Side-chain changes in a nanobody against a PepSY domain-containing protein

The target is a PepSY domain-containing protein from Pseudomonadota, with this sequence: MALAAVWAAASGLAGFLSLQTANAATPATRNCTMDAIKQSICIYEAILADVDKNYPMRGGGGIGRIVQNSTTSYSIYILQEEREDVRKYTVQVDPKGKVTILSVTEETITH

The starting nanobody (VHH), numbered sequentially along its chain, is: QVQLVESGGGLVQAGGSLTLSCVASGRPISTYAMGWFRQAPGKEREFVAAITAGVGVTNYADSVKGRFTISRDDAKNTVYLQMNSLKPEETAVYYCAANERGYITTLERDYDYWGQGTQVTVSS

Folding the sequences together gives this model.
């Protein structure tokens, strides 16, 4: 079997694969300092777990956009009927790869 | 699991100072972020100040910056709010709150534990 055939299909926006296969991976063993893609995955896992725990249930379209504002700042756009709630995270990644959320703010964008 | 009890409220003249204390029991607060909120009569509860777990990065509502200082003493399981240059509009019940995830936030729903509040009254 040509091992090369598998590699080409996984590129692009695939950095967010864990959301679609969340039940398959064991995130506790991920090396978050290995490369930038791994580090981003670790950050998204921490942020999205916080959204899941702390964001109240509402009607709407779920998470519409995930935006990296900087290496330490991320915005999660949560779709509502006629608005978006934007939950903005400031994070820190230590040299051992531990992700810590330092602050959260939220704003509403009406459409 | 964590109980928070505020104290130090009372009557003070405008321009005066008060220090509020929030003593936690049940568990150490060293890994918790701590915050102060306040609720004036007939108004929604609003954010005042917060401090992260650990070294203590702080955030303040714009209306209190430069006049209020939040601090923590993890050895005493206590958080403080020093309030200087108090104004009559700062009359409210002040609440201590704890976020077990350790980050500061202005959002009430992100805080897991709440005290019963202490009344602060600032007279003209």
């Amino acid at each position: 079997m040509a091992l090369a055939a598998v590699w080409a299909a996984a590129s692009g926006l695939a950095g967010f694969l864990s959301l679609q296969t969340a039940n398959a991976a064991t995130p506790a063993t991920r090396n978050c300092t290995m490369d930038a893609i791994k580090q981003s995955i670790c950050i998204y896992e921490a942020i999205l777990a916080d959204v899941d725990k702390n964001y109240p249930m509402r009607g709407g379209g779920g998470i519409g956009r995930i935006v990296q504002n900087s290496t330490t700042s991320y915005s999660i756009y949560i779709l509502q009927e006629e608005r978006e709630d934007v939950r903005k995270y400031t994070v820190q990644v230590d040299p051992k790869g531990k992700v810590t959320i330092l602050s959260v703010t939220e704003e509403t964008i009406t459409h | 699991q964590v109980q928070l009890v505020e104290s130090g409220g009372g009557l003070v003249q405008a321009g005066g100072s008060l220090t509020l204390s929030c003593v936690a029991s049940g568990r150490p607060i060293s890994t918790y972020a701590m915050g102060w909120f306040r609720q004036a009569p007939g108004k929604e509860r609003e954010f005042v100040a917060a401090i992260t777990a650990g070294v203590g990065v702080t955030n303040y509502a714009d209306s209190v910056k430069g006049r209020f200082t939040i601090s923590r003493d993890d050895a005493k399981n206590t958080v403080y709010l020093q309030m200087n240059s108090l104004k009559p509009e700062e009359t409210a019940v002040y609440y201590c709150a704890a976020n077990e995830r350790g980050y500061i936030t202005t959002l009430e729903r992100d805080y897991d534990y709440w005290g019963q509040g202490t009344q602060v009254t600032v007279s003209s």

All structures and effects described here are computed rather than measured, with each predicted complex judged at its binding interface.

The mutant R101F+D110N ranks worse than the starting nanobody, which remains the template. Both mutations remove a charge from CDR3, putting an aromatic ring in place of Arg101 and an amide in place of Asp110. Neither sequence docks reliably in the model, so no contacts can explain the difference.

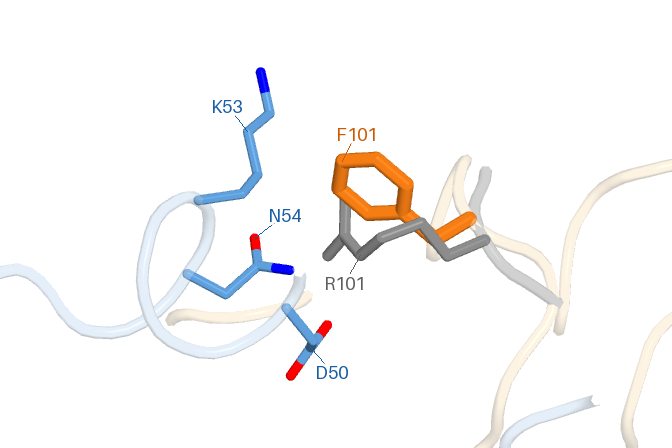
R101F near the target's Asp50, Lys53 and Asn54, with the old side chain in gray, the new one in orange and target residues in blue. Throughout, dashed lines are the polar contacts of just the one model drawn; the text goes by what most predictions agree on, which may be fewer bonds.

R101D+Y103F is predicted to be deleterious and is not kept. It reverses the charge at CDR3 position 101 and removes the hydroxyl from the nanobody's Tyr103. The placement on the target stays uncertain, and the effects of the two mutations cannot be separated.

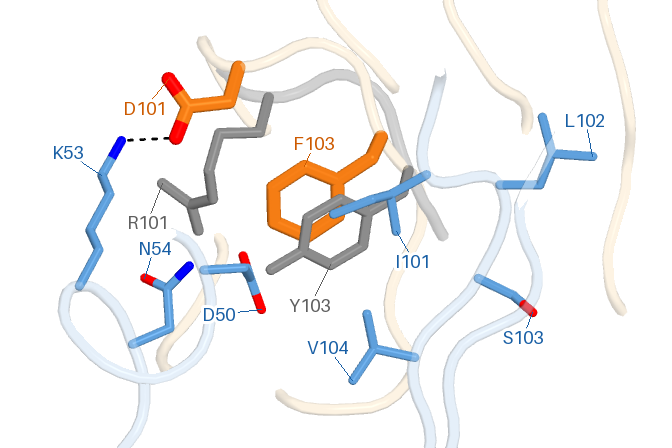
R101D+Y103F with target residues including Asp50, Lys53, Asn54 and Leu102.

With A33G, in CDR1, the design also ranks worse. Glycine lacks alanine's methyl group and allows the backbone more freedom, but without a trustworthy complex the cause is unknown. Ala33 stays.

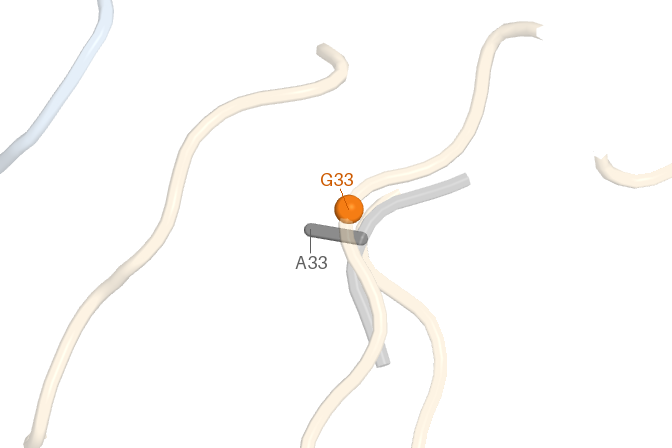
A33G, with no target residue close enough to be drawn.

I104V+D110W is predicted to impair binding. Within CDR3, it shortens a branched hydrophobic side chain and exchanges a small acid for a bulky indole. The model again settles on no clear binding mode, and the template is unchanged.

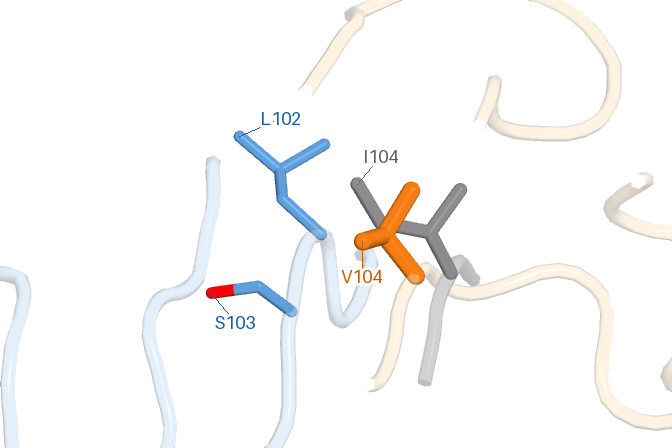
I104V beside the target's Leu102 and Ser103.

For E100L+L107M, predicted affinity is lower. CDR3 trades an acid for a hydrophobic residue at position 100 and gains a more flexible side chain at 107. This mutant has no dependable contacts to interpret either, and it is set aside.

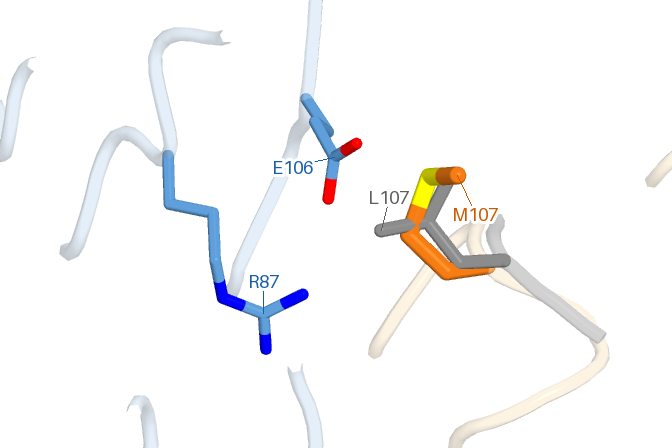
L107M near the target's Arg87 and Glu106.

With T52H+R101N the modelled interface improves greatly, and this mutant becomes the template. The nanobody now takes up a well-defined position. Its His52, in CDR2, hydrogen-bonds to the backbone of the target's Ile101 and lies against the neighboring Leu102, both in a strand. Its Asn101, in CDR3, hydrogen-bonds to the target's helical residues Lys53 and Asn54. A short, neutral amide plausibly suits this polar spot better than a long arginine, whose charge could repel Lys53. Both new residues make contacts, however, and neither can be given the credit alone.

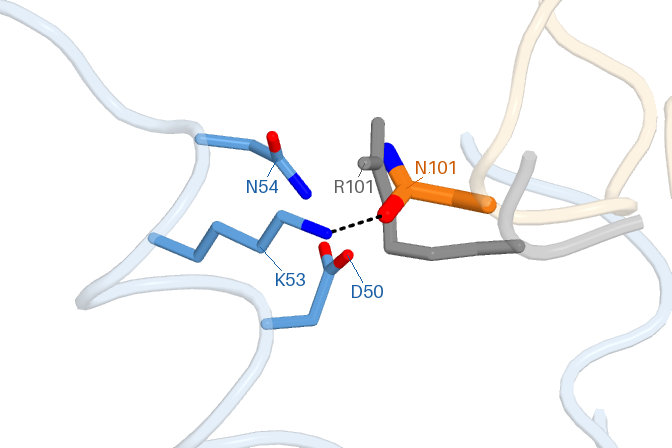
R101N beside the target's Asp50, Lys53 and Asn54.

R109D is predicted to be strongly deleterious. In the template, Arg109 of CDR3 rests against the target's Pro56 and forms a salt bridge with its Glu106, despite lying close to the like charge of its Arg87. With aspartate, the model no longer places the nanobody reliably. The likely explanation is that a short acid cannot replace the packing and would repel Glu106, at a cost greater than any relief near Arg87. Arg109 is retained.

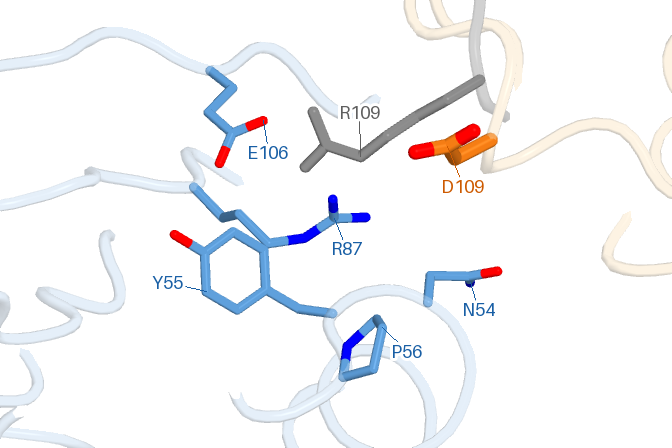
R109D among target residues including Pro56, Arg87 and Glu106.

L107F+D110S is predicted to be neutral and is not carried forward. The nanobody's Leu107 packs against the target's Glu106, and phenylalanine keeps that contact while extending to the target's Thr105. Asp110 of the nanobody only grazes the target's Asn54 and Arg87, and serine makes no persistent contact. The extra packing and the loss of a marginal contact appear either to matter little or to cancel.

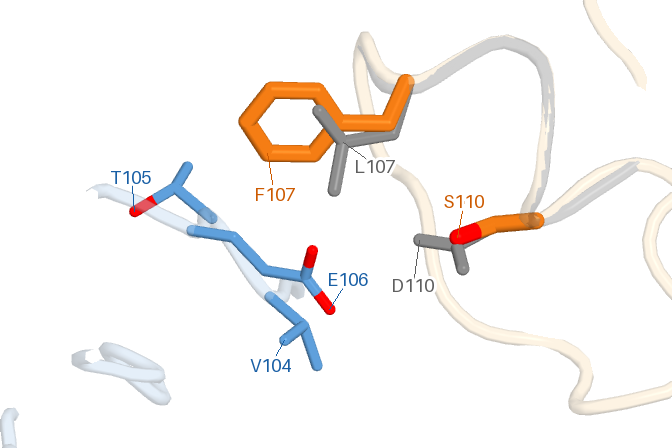
L107F+D110S with the target's Val104, Thr105 and Glu106, the old nanobody laid onto the new pose.

On introducing Y103N, the modelled interface deteriorates sharply. Tyr103 of CDR3 links two parts of the target, hydrogen-bonding to the helical Asp50 and Asn54 while packing against Asp50 and the strand residues Ile101, Leu102 and Val104. Asparagine keeps only the bond to Asp50 and the packing on Ile101.

Other contacts shift as well. The nanobody's His52 loses its backbone hydrogen bond and its hold on the target's Leu102, lying instead against the target's Thr100. The nanobody's Asn101 gains a bond to Asp50 and now packs on Lys53 without bonding to it. This suggests that the large ring also helps keep the surrounding interface in register, and the template keeps its tyrosine.

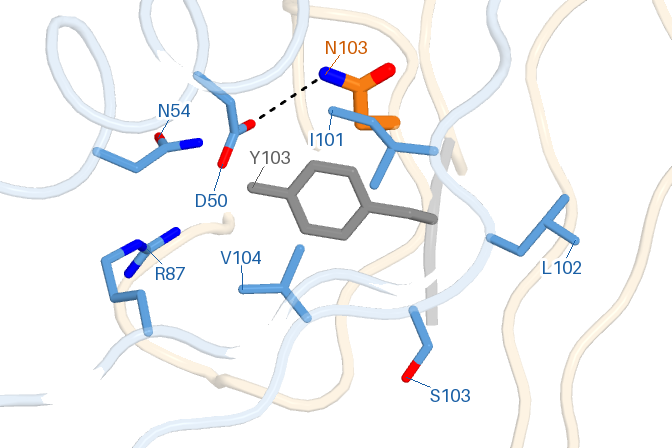
Y103N with target residues including Asp50, Asn54, Ile101, Leu102 and Val104.

Y103I likewise ranks far worse and is discarded. Isoleucine is hydrophobic, but it has neither tyrosine's flat ring nor a hydroxyl to offer the target's Asp50 and Asn54, and the predicted docking becomes unreliable. Taken with the asparagine mutant, this implies that neither polarity nor hydrophobicity is enough here, and that the site favors a long side chain combining both.

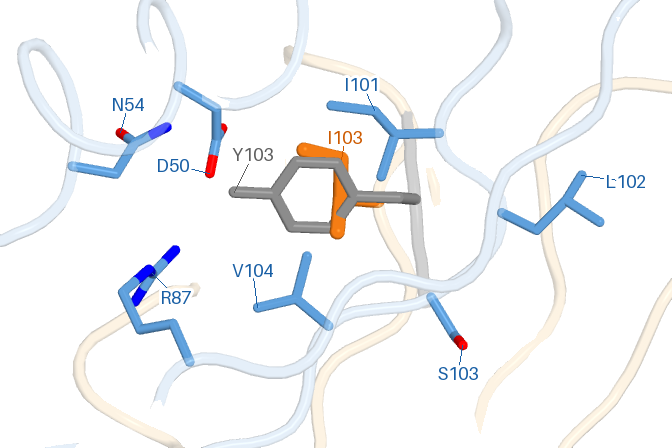
Y103I laid onto the template's pose, with target residues including Asp50, Asn54, Leu102 and Val104.

For L107F+D110E, predicted affinity is essentially unchanged. The nanobody's Phe107 packs on the target's Glu106, as leucine does. Glutamate at position 110, one methylene longer than aspartate, turns a glancing contact with the target's Arg87 into a salt bridge. An added ion pair need not bring a net gain, perhaps because both charges must shed water to form it. The template stays as it is.

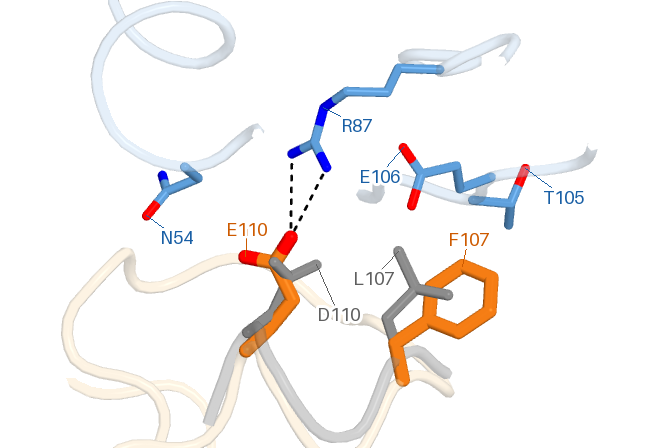
L107F+D110E near the target's Asn54, Arg87, Thr105 and Glu106.

E100I ranks about level with the template and is not adopted. Glu100 of CDR3 only brushes the target's Lys53, and isoleucine has no lasting contact with the target. Since an acid can give way to a hydrophobic residue with so little effect, this position seems peripheral to the modelled interface.

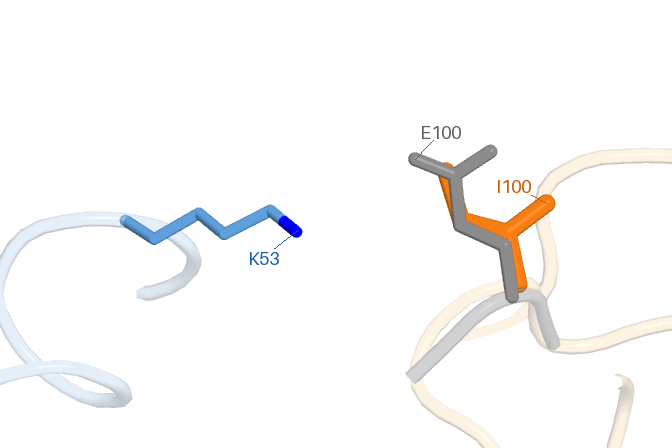
E100I near the target's Lys53.

L107D+R109N is predicted to impair binding severely, and it is dropped. It replaces the leucine that packs on the target's Glu106 with an acid and removes the arginine that pairs with the same glutamate and lies on the target's Pro56. No reliable complex results. Charge repulsion and the loss of the salt bridge could both contribute, and the outcome agrees with that of R109D.

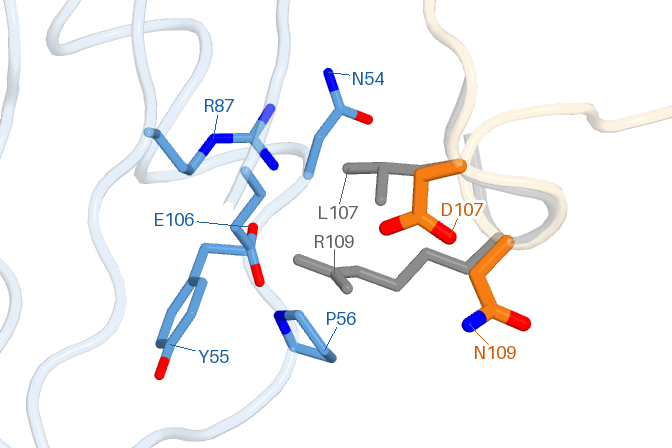
L107D+R109N laid onto the template's pose, with target residues including Pro56, Arg87 and Glu106.

L107R+E108R is predicted to be beneficial and becomes the new template. The nanobody's Arg107 preserves leucine's packing on the target's Glu106 and adds a salt bridge to it, as suits a side chain with a hydrocarbon stem and a charged tip. Position 108 has no steady contact as either glutamate or arginine. The contacts therefore point toward position 107, but the charge reversal at 108 could act at a distance, and neither mutation is tested alone.

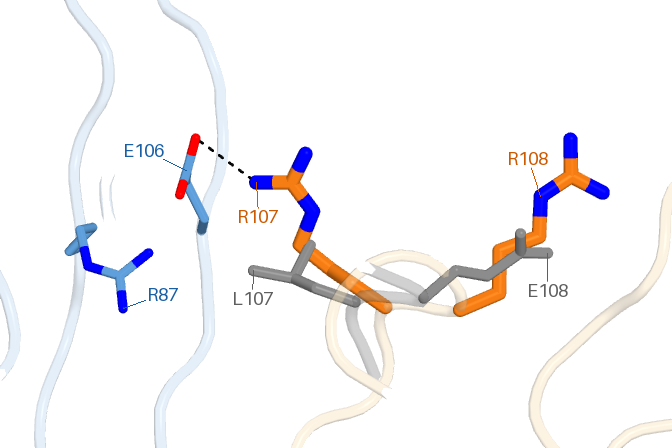
L107R+E108R near the target's Arg87 and Glu106.

With V57I+N101S, the modelled interface holds about steady, so the template is retained. In CDR2, Ile57 packs on the target's Leu102 as valine does, and the nanobody's Val55 now joins it there. In CDR3, Ser101 keeps the hydrogen bond to the target's Asn54 but loses the one to Lys53. A smaller polar residue thus seems tolerable at 101, although the added CDR2 packing may be masking a cost.

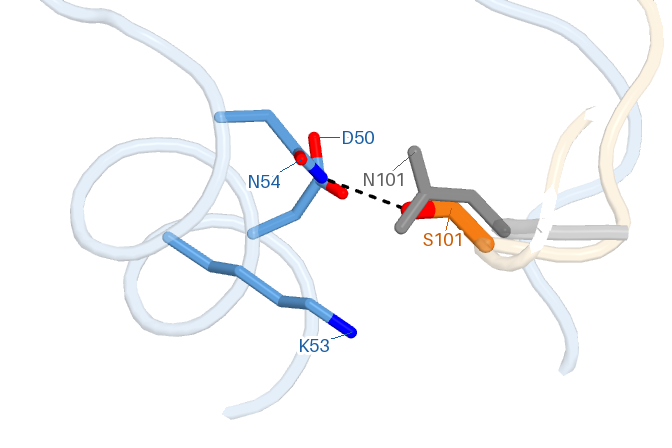
N101S beside the target's Asp50, Lys53 and Asn54.

T105V is predicted to improve binding and is kept. The mutation exchanges a hydroxyl for a methyl group in CDR3 while preserving the branched shape. Both threonine and valine make only faint contact with the target's Val104, so the contacts do not explain the gain. A nonpolar group may simply sit more comfortably near that hydrophobic residue.

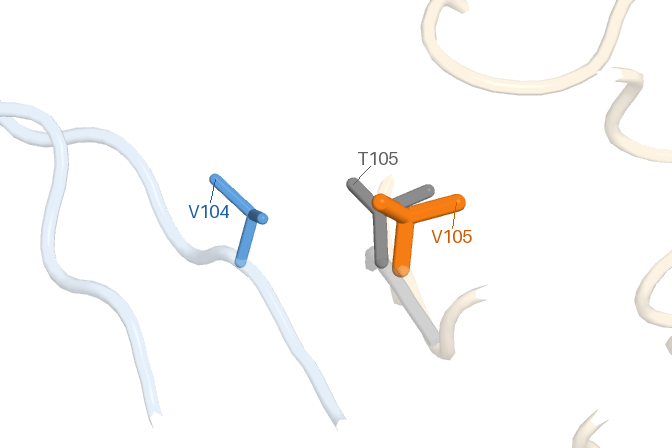
T105V beside the target's Val104.

The best design overall carries T52H+R101N+T105V+L107R+E108R. It ranks far better than the starting nanobody, and its interface is predicted with confidence. Its sequence is: QVQLVESGGGLVQAGGSLTLSCVASGRPISTYAMGWFRQAPGKEREFVAAIHAGVGVTNYADSVKGRFTISRDDAKNTVYLQMNSLKPEETAVYYCAANENGYIVTRRRDYDYWGQGTQVTVSS

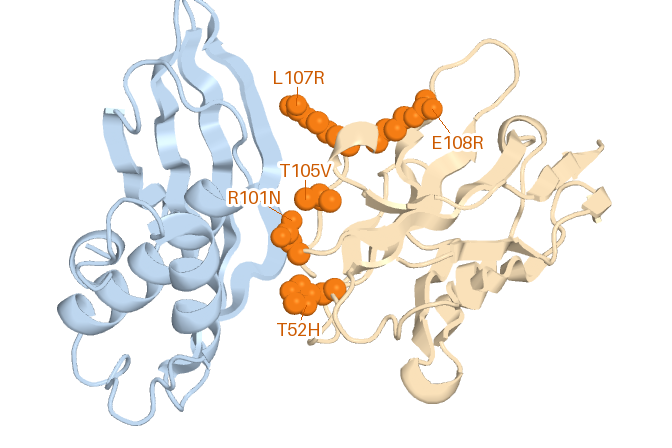
The whole final complex, with the target in pale blue, the nanobody in pale orange and the side chains that differ from the start as orange spheres.

The predictions favor a binder that spans the target's helical patch of Asp50, Lys53 and Asn54 and its strand residues from Ile101 to Glu106. At the center they favor tyrosine at nanobody position 103, which hydrogen-bonds to the helix and packs on the strand. Beside it, the nanobody's Ile104 pairs backbone to backbone with the target's Leu102 and Val104 and packs on its Ser103. Histidine at nanobody position 52 engages the same strand, while a small, neutral polar residue at 101 meets the target's Asn54 and, if it is asparagine, Lys53 too.

Around the target's Glu106, the predictions favor long, positively charged side chains. In the final model the nanobody's Arg109 supplies the salt bridge, while Arg107 retains only its packing, so the ion pair from position 107 is less certain. Valine is preferred to threonine at nanobody position 105, whereas positions 100 and 110 appear tolerant in the docked complex. The changes to avoid, on this computed evidence, are replacing Tyr103 with a smaller, nonaromatic residue, giving up Arg109, and presenting an acid to the target's Glu106.